# Side-chain replacements in a minibinder against methylated-DNA--[protein]-cysteine S-methyltransferase

Target sequence: MTKKTEFEKAVLVATFKIPKGKVSTYKKIAEKIGRPRAYRAVGNALHKNPLAPVVPCHRVVKSDGGFGGERRGAESRRSLLEKEGIPTENGRVTISEDIVV

Starting binder, 75 residues: NNSGGYEELSPAEYELVLFLIDAMSEALEEGDYEAYLEAIREIRRKMEEVPISEEFREQLEDAIRYIERLARANR

The predicted pose of the binder on its target:
């Protein structure tokens, strides 16, 4: 069993909480866990712990609605979000207060 | 507090998510039918011990449904 740091646990729990039909951002996750400047580390924690879709990392996007990581993975995550009813345009989520948590 | 569908977890609910993550991680390491079934059984037993909000319960059930699909794929 790979051990997880307290930071990684916090990121995974905060990500697990994102409801279907909503998204969050790496920056907002960092803020929610009390580490507001650690948004790159949030991305690394999600990548290092591939528990998707149980921990729904596809619901975590960049502040501009863009998808992190490799293009093929980004397309897969976009497709999943579209099936969940999240609006996208030009390869990015259409950010609004109604869908961002 | 932002109430746009992102609820605060009680301390017990927080620990339940960590329990689920650990059970899932262990099941993925084994990767067989029995491991996934055991993870599901343990998670559901723990859910009976913790007061769970309705919104949070839906998220837990989604996770369990995915693990059930993994179990069937490895029967």
């Amino acid at each position: 069993m790979t051990k997880k740091t307290e930071f990684e646990k916090a990121v995974l729990v905060a990500t697990f909480k994102i409801p279907k039909g909503k998204v969050s951002t790496y920056k907002k996750i960092a803020e929610k866990i009390g580490r507001p400047r650690a948004y790159r580390a949030v991305g690394n924690a999600l990548h290092k712990n591939p528990l998707a879709p149980v921990v729904p990392c596809h619901r975590v996007v960049k502040s501009d609605g863009g998808f992190g990581g490799e293009r093929r993975g980004a397309e897969s995550r976009r497709s999943l979000l579209e099936k969940e009813g999240i609006p996208t345009e030009n390869g990015r989520v259409t950010i609004s207060e109604d869908i961002v948590v | 507090n932002n109430s746009g569908g992102y609820e605060e977890l009680s301390p017990a609910e927080y620990e339940l998510v960590l329990f689920l993550i650990d059970a899932m991680s262990e099941a993925l390491e084994e990767g067989d039918y029995e491991a996934y079934l055991e993870a599901i059984r343990e998670i559901r037993r723990k859910m009976e011990e913790v007061p769970i909000s309705e919104e949070f319960r839906e998220q837990l059930e989604d996770a369990i449904r995915y693990i059930e699909r993994l179990a069937r794929a490895n029967r």

The site on this methyltransferase centres on a helix carrying Lys9, Leu12, Val13, Phe16 and Lys17. To one side lie the target's N-terminal residues and a largely hydrophobic loop from Pro50 to Val55. To the other lie Ile18, Pro19, Lys32 and Val101.

The binder lays helix 1 across the central target helix, while its helix 3 meets target Phe16, Lys17 and the hydrophobic loop. Tyr6, in the binder's N-terminal loop, reaches target Lys32 and Val101.

All structures and outcomes here come from computation, not from an assay. Each trial is compared with the parent, the best design up to that point.

## Trial 1: Q59F

Q59F sharply lowers predicted affinity. In the parent, Gln59 on binder helix 3 hydrogen-bonds to the backbone of target Lys17 and Ile18. A phenylalanine side chain cannot make those bonds, which may matter here, but the variant cannot be placed reliably on the target, so its contacts are unknown.

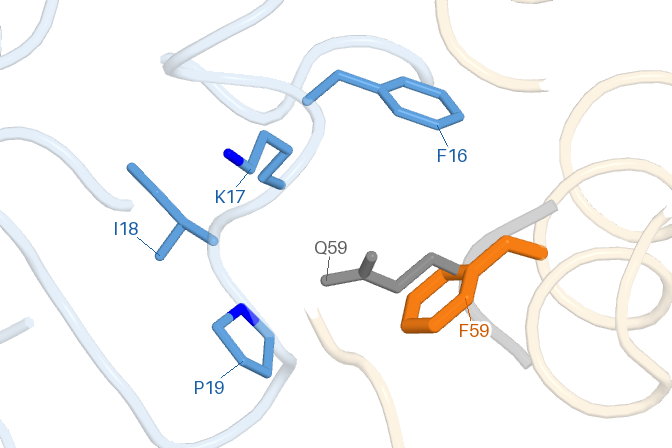
Q59F with target Phe16, Lys17, Ile18 and Pro19, showing the old side chain in gray, the new one in orange and target residues in blue. In every panel, a dashed line is a polar contact in that particular model; some don't hold up in repeat predictions, and the text doesn't count them.

## Trial 2: G4Y

With G4Y, predicted affinity is essentially unchanged. Neither glycine nor tyrosine keeps a steady contact with the target from this part of the binder's N-terminal loop, so the added ring seems to have nothing to work against. Gly4 stays.

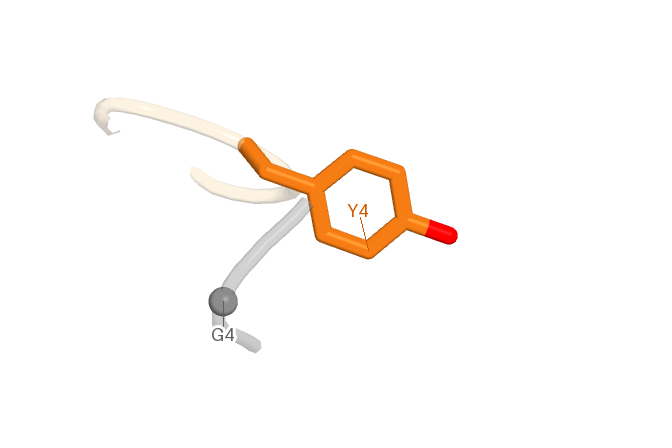
G4Y, with the old binder laid onto the new pose and no target residue near enough to draw.

## Trial 3: I21L

The modelled interaction gets stronger with I21L. On binder helix 1, Ile21 touches target Lys4, Leu12 and Val55, whereas leucine keeps only Val55. Elsewhere, binder Met24 gains target Leu51 and binder Gln59 gains target Phe16. Moving the side-chain branch away from the backbone may let the surrounding interface settle better. Leu21 is carried forward.

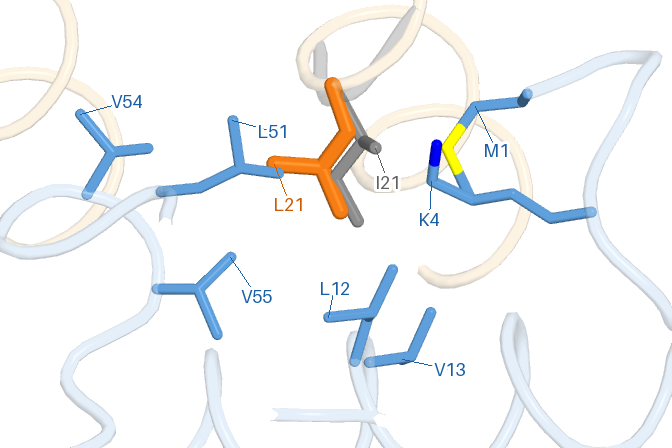
I21L among target residues including Lys4, Leu12, Leu51 and Val55.

## Trial 4: L9M

Predicted affinity falls with L9M. Leu9, in the binder's loop, rests against target Lys17, and methionine extends to Val13 as well. However, binder Ala63 loses target Val54. That shift, or the cost of ordering a more flexible chain, may outweigh the extra reach.

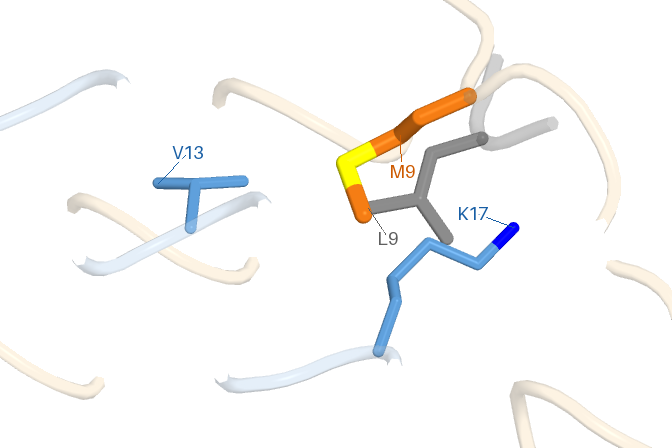
L9M beside target Val13 and Lys17.

## Trial 5: F56I

F56I raises predicted affinity. Both side chains meet target Phe16 from binder helix 3, and binder Leu21 now also reaches target Leu51. A smaller hydrophobic residue may let the helices seat more comfortably, although the local contacts reveal little. This variant becomes the parent.

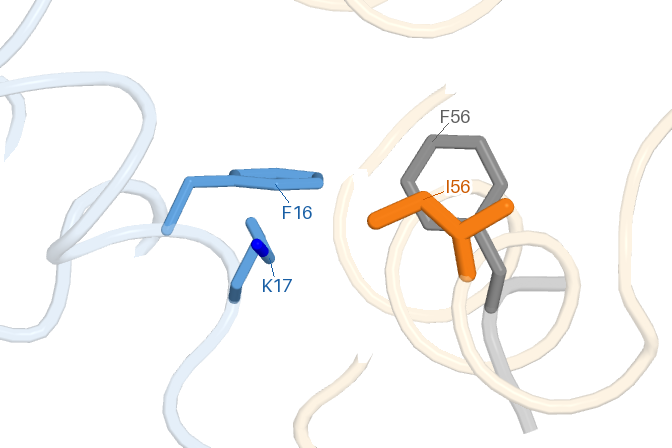
F56I next to target Phe16 and Lys17.

## Trial 6: Q59F

On this parent, Q59F makes the modelled interaction much weaker. Binder Gln59 hydrogen-bonds to the backbone of target Phe16, Lys17 and Ile18. Phenylalanine lies against the same stretch and Pro19, but without the bonds. In this setting, the wider packing apparently fails to repay their loss.

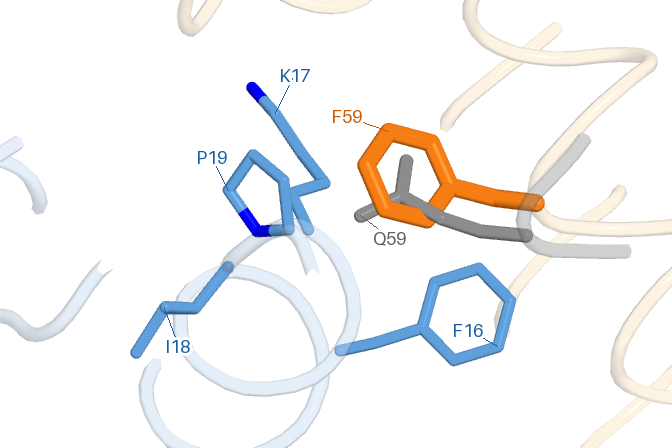
Q59F along the target stretch from Phe16 to Pro19.

## Trial 7: L18W

Predicted affinity drops steeply with L18W. Leu18 on binder helix 1 sits against target Lys9 and Val13, and tryptophan adds Lys4 and Leu12. Meanwhile, binder Ala63 trades target Val54 for Phe16. A change over on helix 3 suggests that the bulky ring shifts the whole binder, so touching more residues need not mean fitting better.

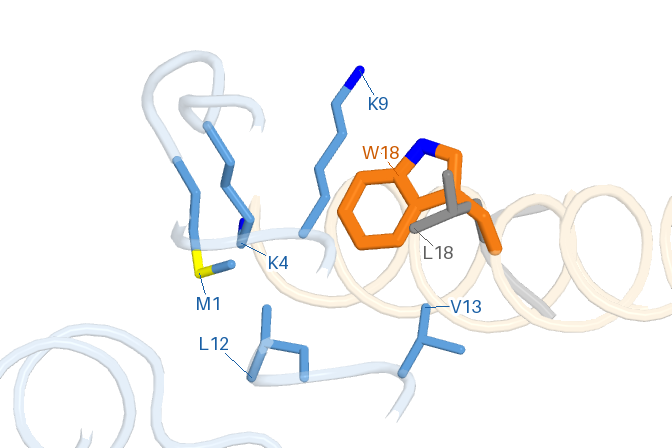
L18W with target Met1, Lys4, Lys9, Leu12 and Val13.

## Trial 8: E8Q

E8Q leaves predicted affinity about where it was. This binder loop residue only grazes target Lys17, whether as glutamate or as glutamine. Its negative charge seems to contribute little despite the nearby lysine, and the parent keeps Glu8.

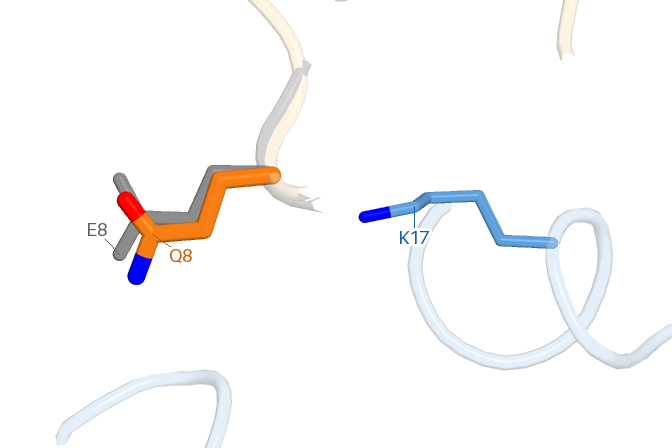
E8Q near target Lys17.

## Trial 9: S25L

By the model, S25L makes the design more likely to bind. Ser25 on binder helix 1 contacts only target Met1, while leucine also reaches Pro50 and Leu51. The gain plausibly comes from covering nonpolar surface that a small polar residue leaves exposed. Leu25 joins the parent.

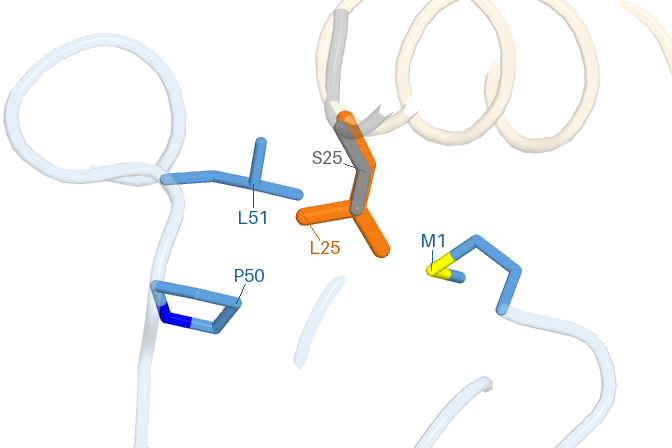
S25L with target Met1, Pro50 and Leu51.

## Trial 10: D22L

D22L greatly decreases predicted affinity. Asp22 on binder helix 1 lies against target Met1, but leucine meets Lys9 instead. Binder Leu21 also loses target Met1 while gaining Leu12 and Val13, and binder Ala63 loses target Val54. Aspartate may suit this lysine-rich edge of the site and help position the helix.

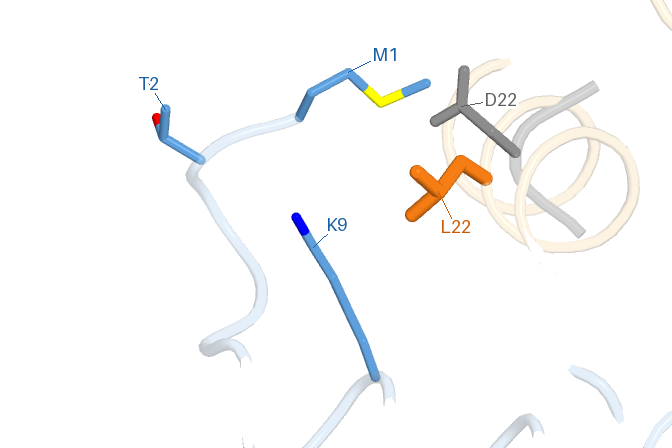
D22L near target Met1, Thr2 and Lys9.

## Trial 11: E7L/L25S/K46R

Together, E7L/L25S/K46R give lower predicted affinity. In the binder's loop, Leu7 keeps a backbone hydrogen bond to target Lys17 and adds packing there. Ser25 loses target Pro50 and only brushes Met1 and Leu51, while position 46 on helix 2 has no lasting target contact in either form. Binder Gln59 also lets go of target Lys17. Undoing the favorable S25L is a likely cause, but this trial cannot separate the replacements, and none is kept.

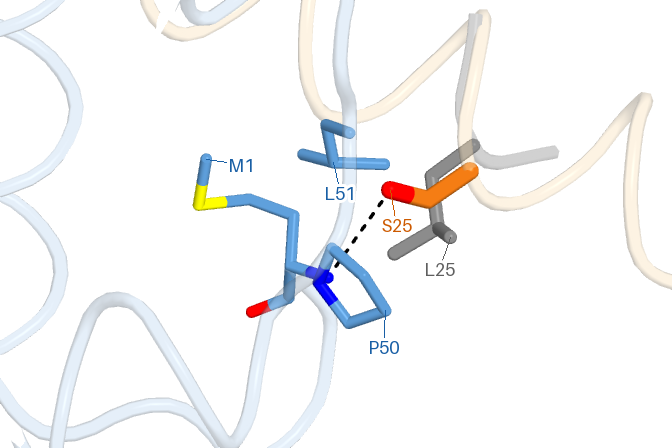
L25S beside target Met1, Pro50 and Leu51.

## Trial 12: Q59F

With Leu25 in the parent, Q59F makes predicted affinity much lower. The ring exchanges glutamine's hydrogen bonds to the backbone of target Phe16 and Lys17 for packing that extends to Pro19. Binder Asp22 gains a salt bridge to target Lys9, but binder Leu21 leaves target Met1 and Val55, and binder Ala63 leaves Val54. This parent seems to accommodate the ring only by shifting.

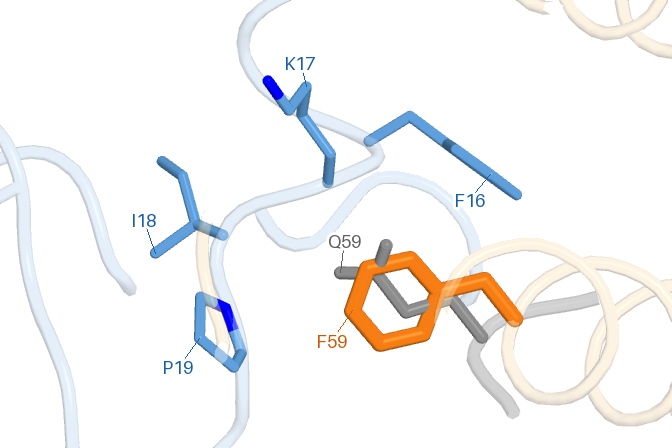
Q59F beside target Phe16, Lys17, Ile18 and Pro19.

## Trial 13: L25F

The modelled interaction becomes far weaker with L25F. Phenylalanine keeps target Pro50 and Leu51 but loses Met1. Hydrophobicity alone therefore seems insufficient at binder position 25, where a branched leucine may fit between the target's N-terminus and loop better than a large, flat ring.

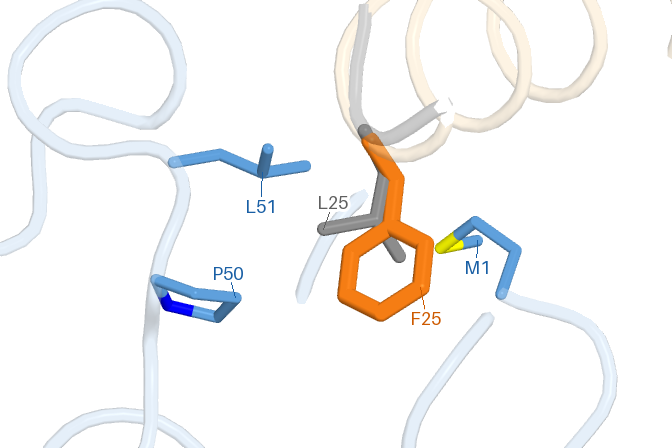
L25F with target Met1, Pro50 and Leu51.

## Trial 14: D22F

Predicted affinity falls a long way with D22F. The new ring keeps target Met1 and adds Lys9, while binder Ala63 again loses target Val54. Since Met1 contact survives here, its loss cannot explain both replacements of Asp22. Removing a small, negatively charged side chain near target lysines is a more consistent explanation.

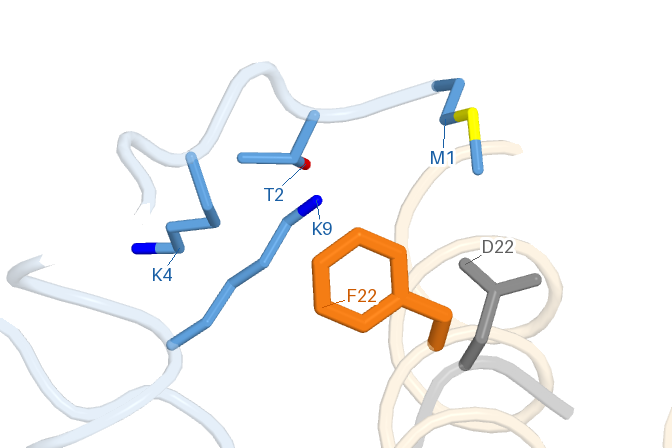
D22F among target Met1, Thr2, Lys4 and Lys9.

## Trial 15: Y6V

Y6V makes no appreciable difference to predicted affinity. Binder Tyr6 hydrogen-bonds to the backbone of target Ala14 and lies against Lys17, Ile18, Lys32 and Val101, a patch that valine merely skims. Binder Ile56 gains packing with target Phe16 and Lys17, which might compensate, but the contacts do not really explain the tolerance. Tyr6 is retained.

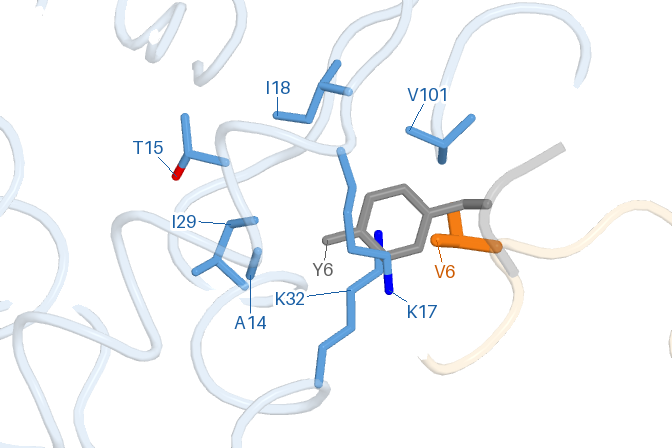
Y6V with target residues including Ala14, Lys17, Ile18, Lys32 and Val101.

## Trial 16: M24R/L25S/I56L

The M24R/L25S/I56L variant is much less likely to bind, by the model. On binder helix 1, Arg24 keeps target Val54 but loses Leu51, and Ser25 swaps leucine's packing for a hydrogen bond to target Lys4. Binder Leu21 loses target Met1 and Leu51 too. On helix 3, position 56 goes from grazing target Lys17 to grazing Phe16. Polar residues facing the hydrophobic loop are a plausible cause, though no single replacement can be blamed.

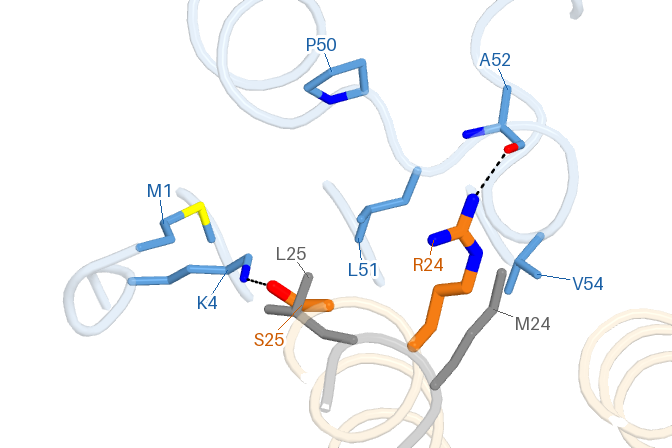
L25S and M24R near target residues including Met1, Lys4, Pro50, Leu51 and Val54.

## Trial 17: E7L/I56L/Q59F

Predicted affinity increases with E7L/I56L/Q59F, and all three are carried forward. Binder Leu7 packs against target Lys17 while their backbones hydrogen-bond. Leu56 lightly touches target Phe16, which binder Leu60 no longer contacts. Phe59 gives up glutamine's hydrogen bonds and covers target Phe16, Lys17, Ile18 and Pro19.

The ring touches those same residues in trial 6, so its contacts do not explain the reversal. Leu56 might make room for it, or Leu7 might help enclose the nonpolar stem of target Lys17. Neither is tested alone, so the credit belongs to the combination.

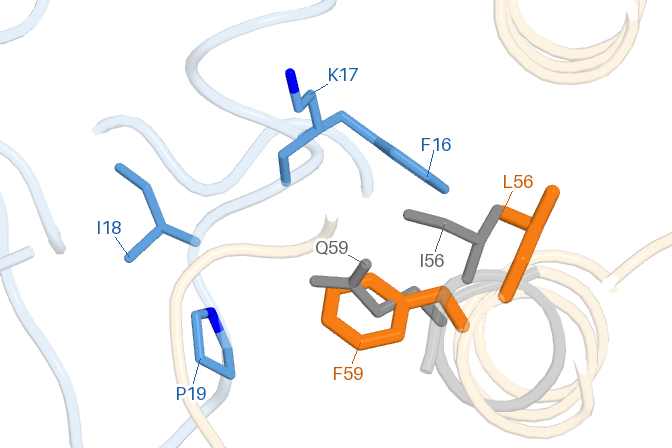
Q59F and I56L with target Phe16, Lys17, Ile18 and Pro19.

## Trial 18: Y6E

Y6E weakens the modelled interaction. Glutamate forms salt bridges with target Lys17 and Lys32 and still touches Val101, but loses tyrosine's hydrogen bond to Ala14 and its packing against Ala14 and Ile18. Because valine is tolerated in an earlier parent, losing the ring is probably not the whole reason. Placing a charge in this partly nonpolar patch may cost more than the salt bridges return. The parent stands.

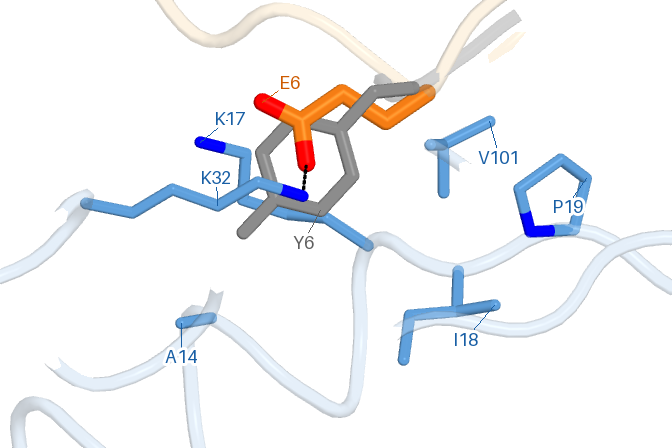
Y6E among target Ala14, Lys17, Ile18, Pro19, Lys32 and Val101.

## The final design: E7L/I21L/S25L/F56L/Q59F

The best design comes from trial 17. Its predicted affinity is far higher than that of the start, and its interface is modelled with confidence.

Final sequence: NNSGGYLELSPAEYELVLFLLDAMLEALEEGDYEAYLEAIREIRRKMEEVPISEELREFLEDAIRYIERLARANR

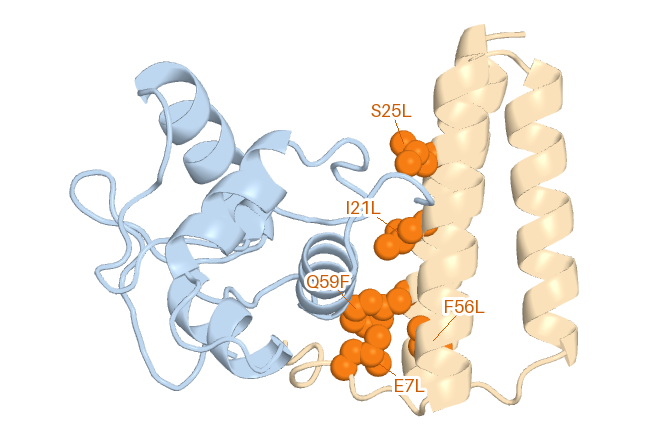
The whole final complex, with the target in pale blue, the binder in pale orange and side chains that differ from the start as orange spheres.

## What this target wants from a binder

The predictions favor medium-sized hydrophobic side chains along binder helix 1. Leu18, alongside Tyr14 and Val17, covers target Val13, while binder Leu21, Met24 and Leu25 together span the target's Met1 and hydrophobic loop. The model disfavors tryptophan at binder position 18, serine or phenylalanine at 25, and hydrophobic replacements of Asp22.

On binder helix 3, Ala63 and Tyr66 meet target Val54, and every variant seen to lose that Ala63 contact has lower predicted affinity. Binder position 56 does better with isoleucine than phenylalanine. At 59, the predictions prefer hydrogen-bonding glutamine to phenylalanine introduced alone, yet favor phenylalanine accompanied by Leu7 and Leu56.

The binder's loop gathers around target Lys17. Here the model prefers leucine to methionine at position 9 and accepts tyrosine or valine at 6, where glutamate is best avoided. The replacements tried at 4 and 8 matter little. Overall, the predictions favor side chains that fit together across the site over those that simply touch more of it.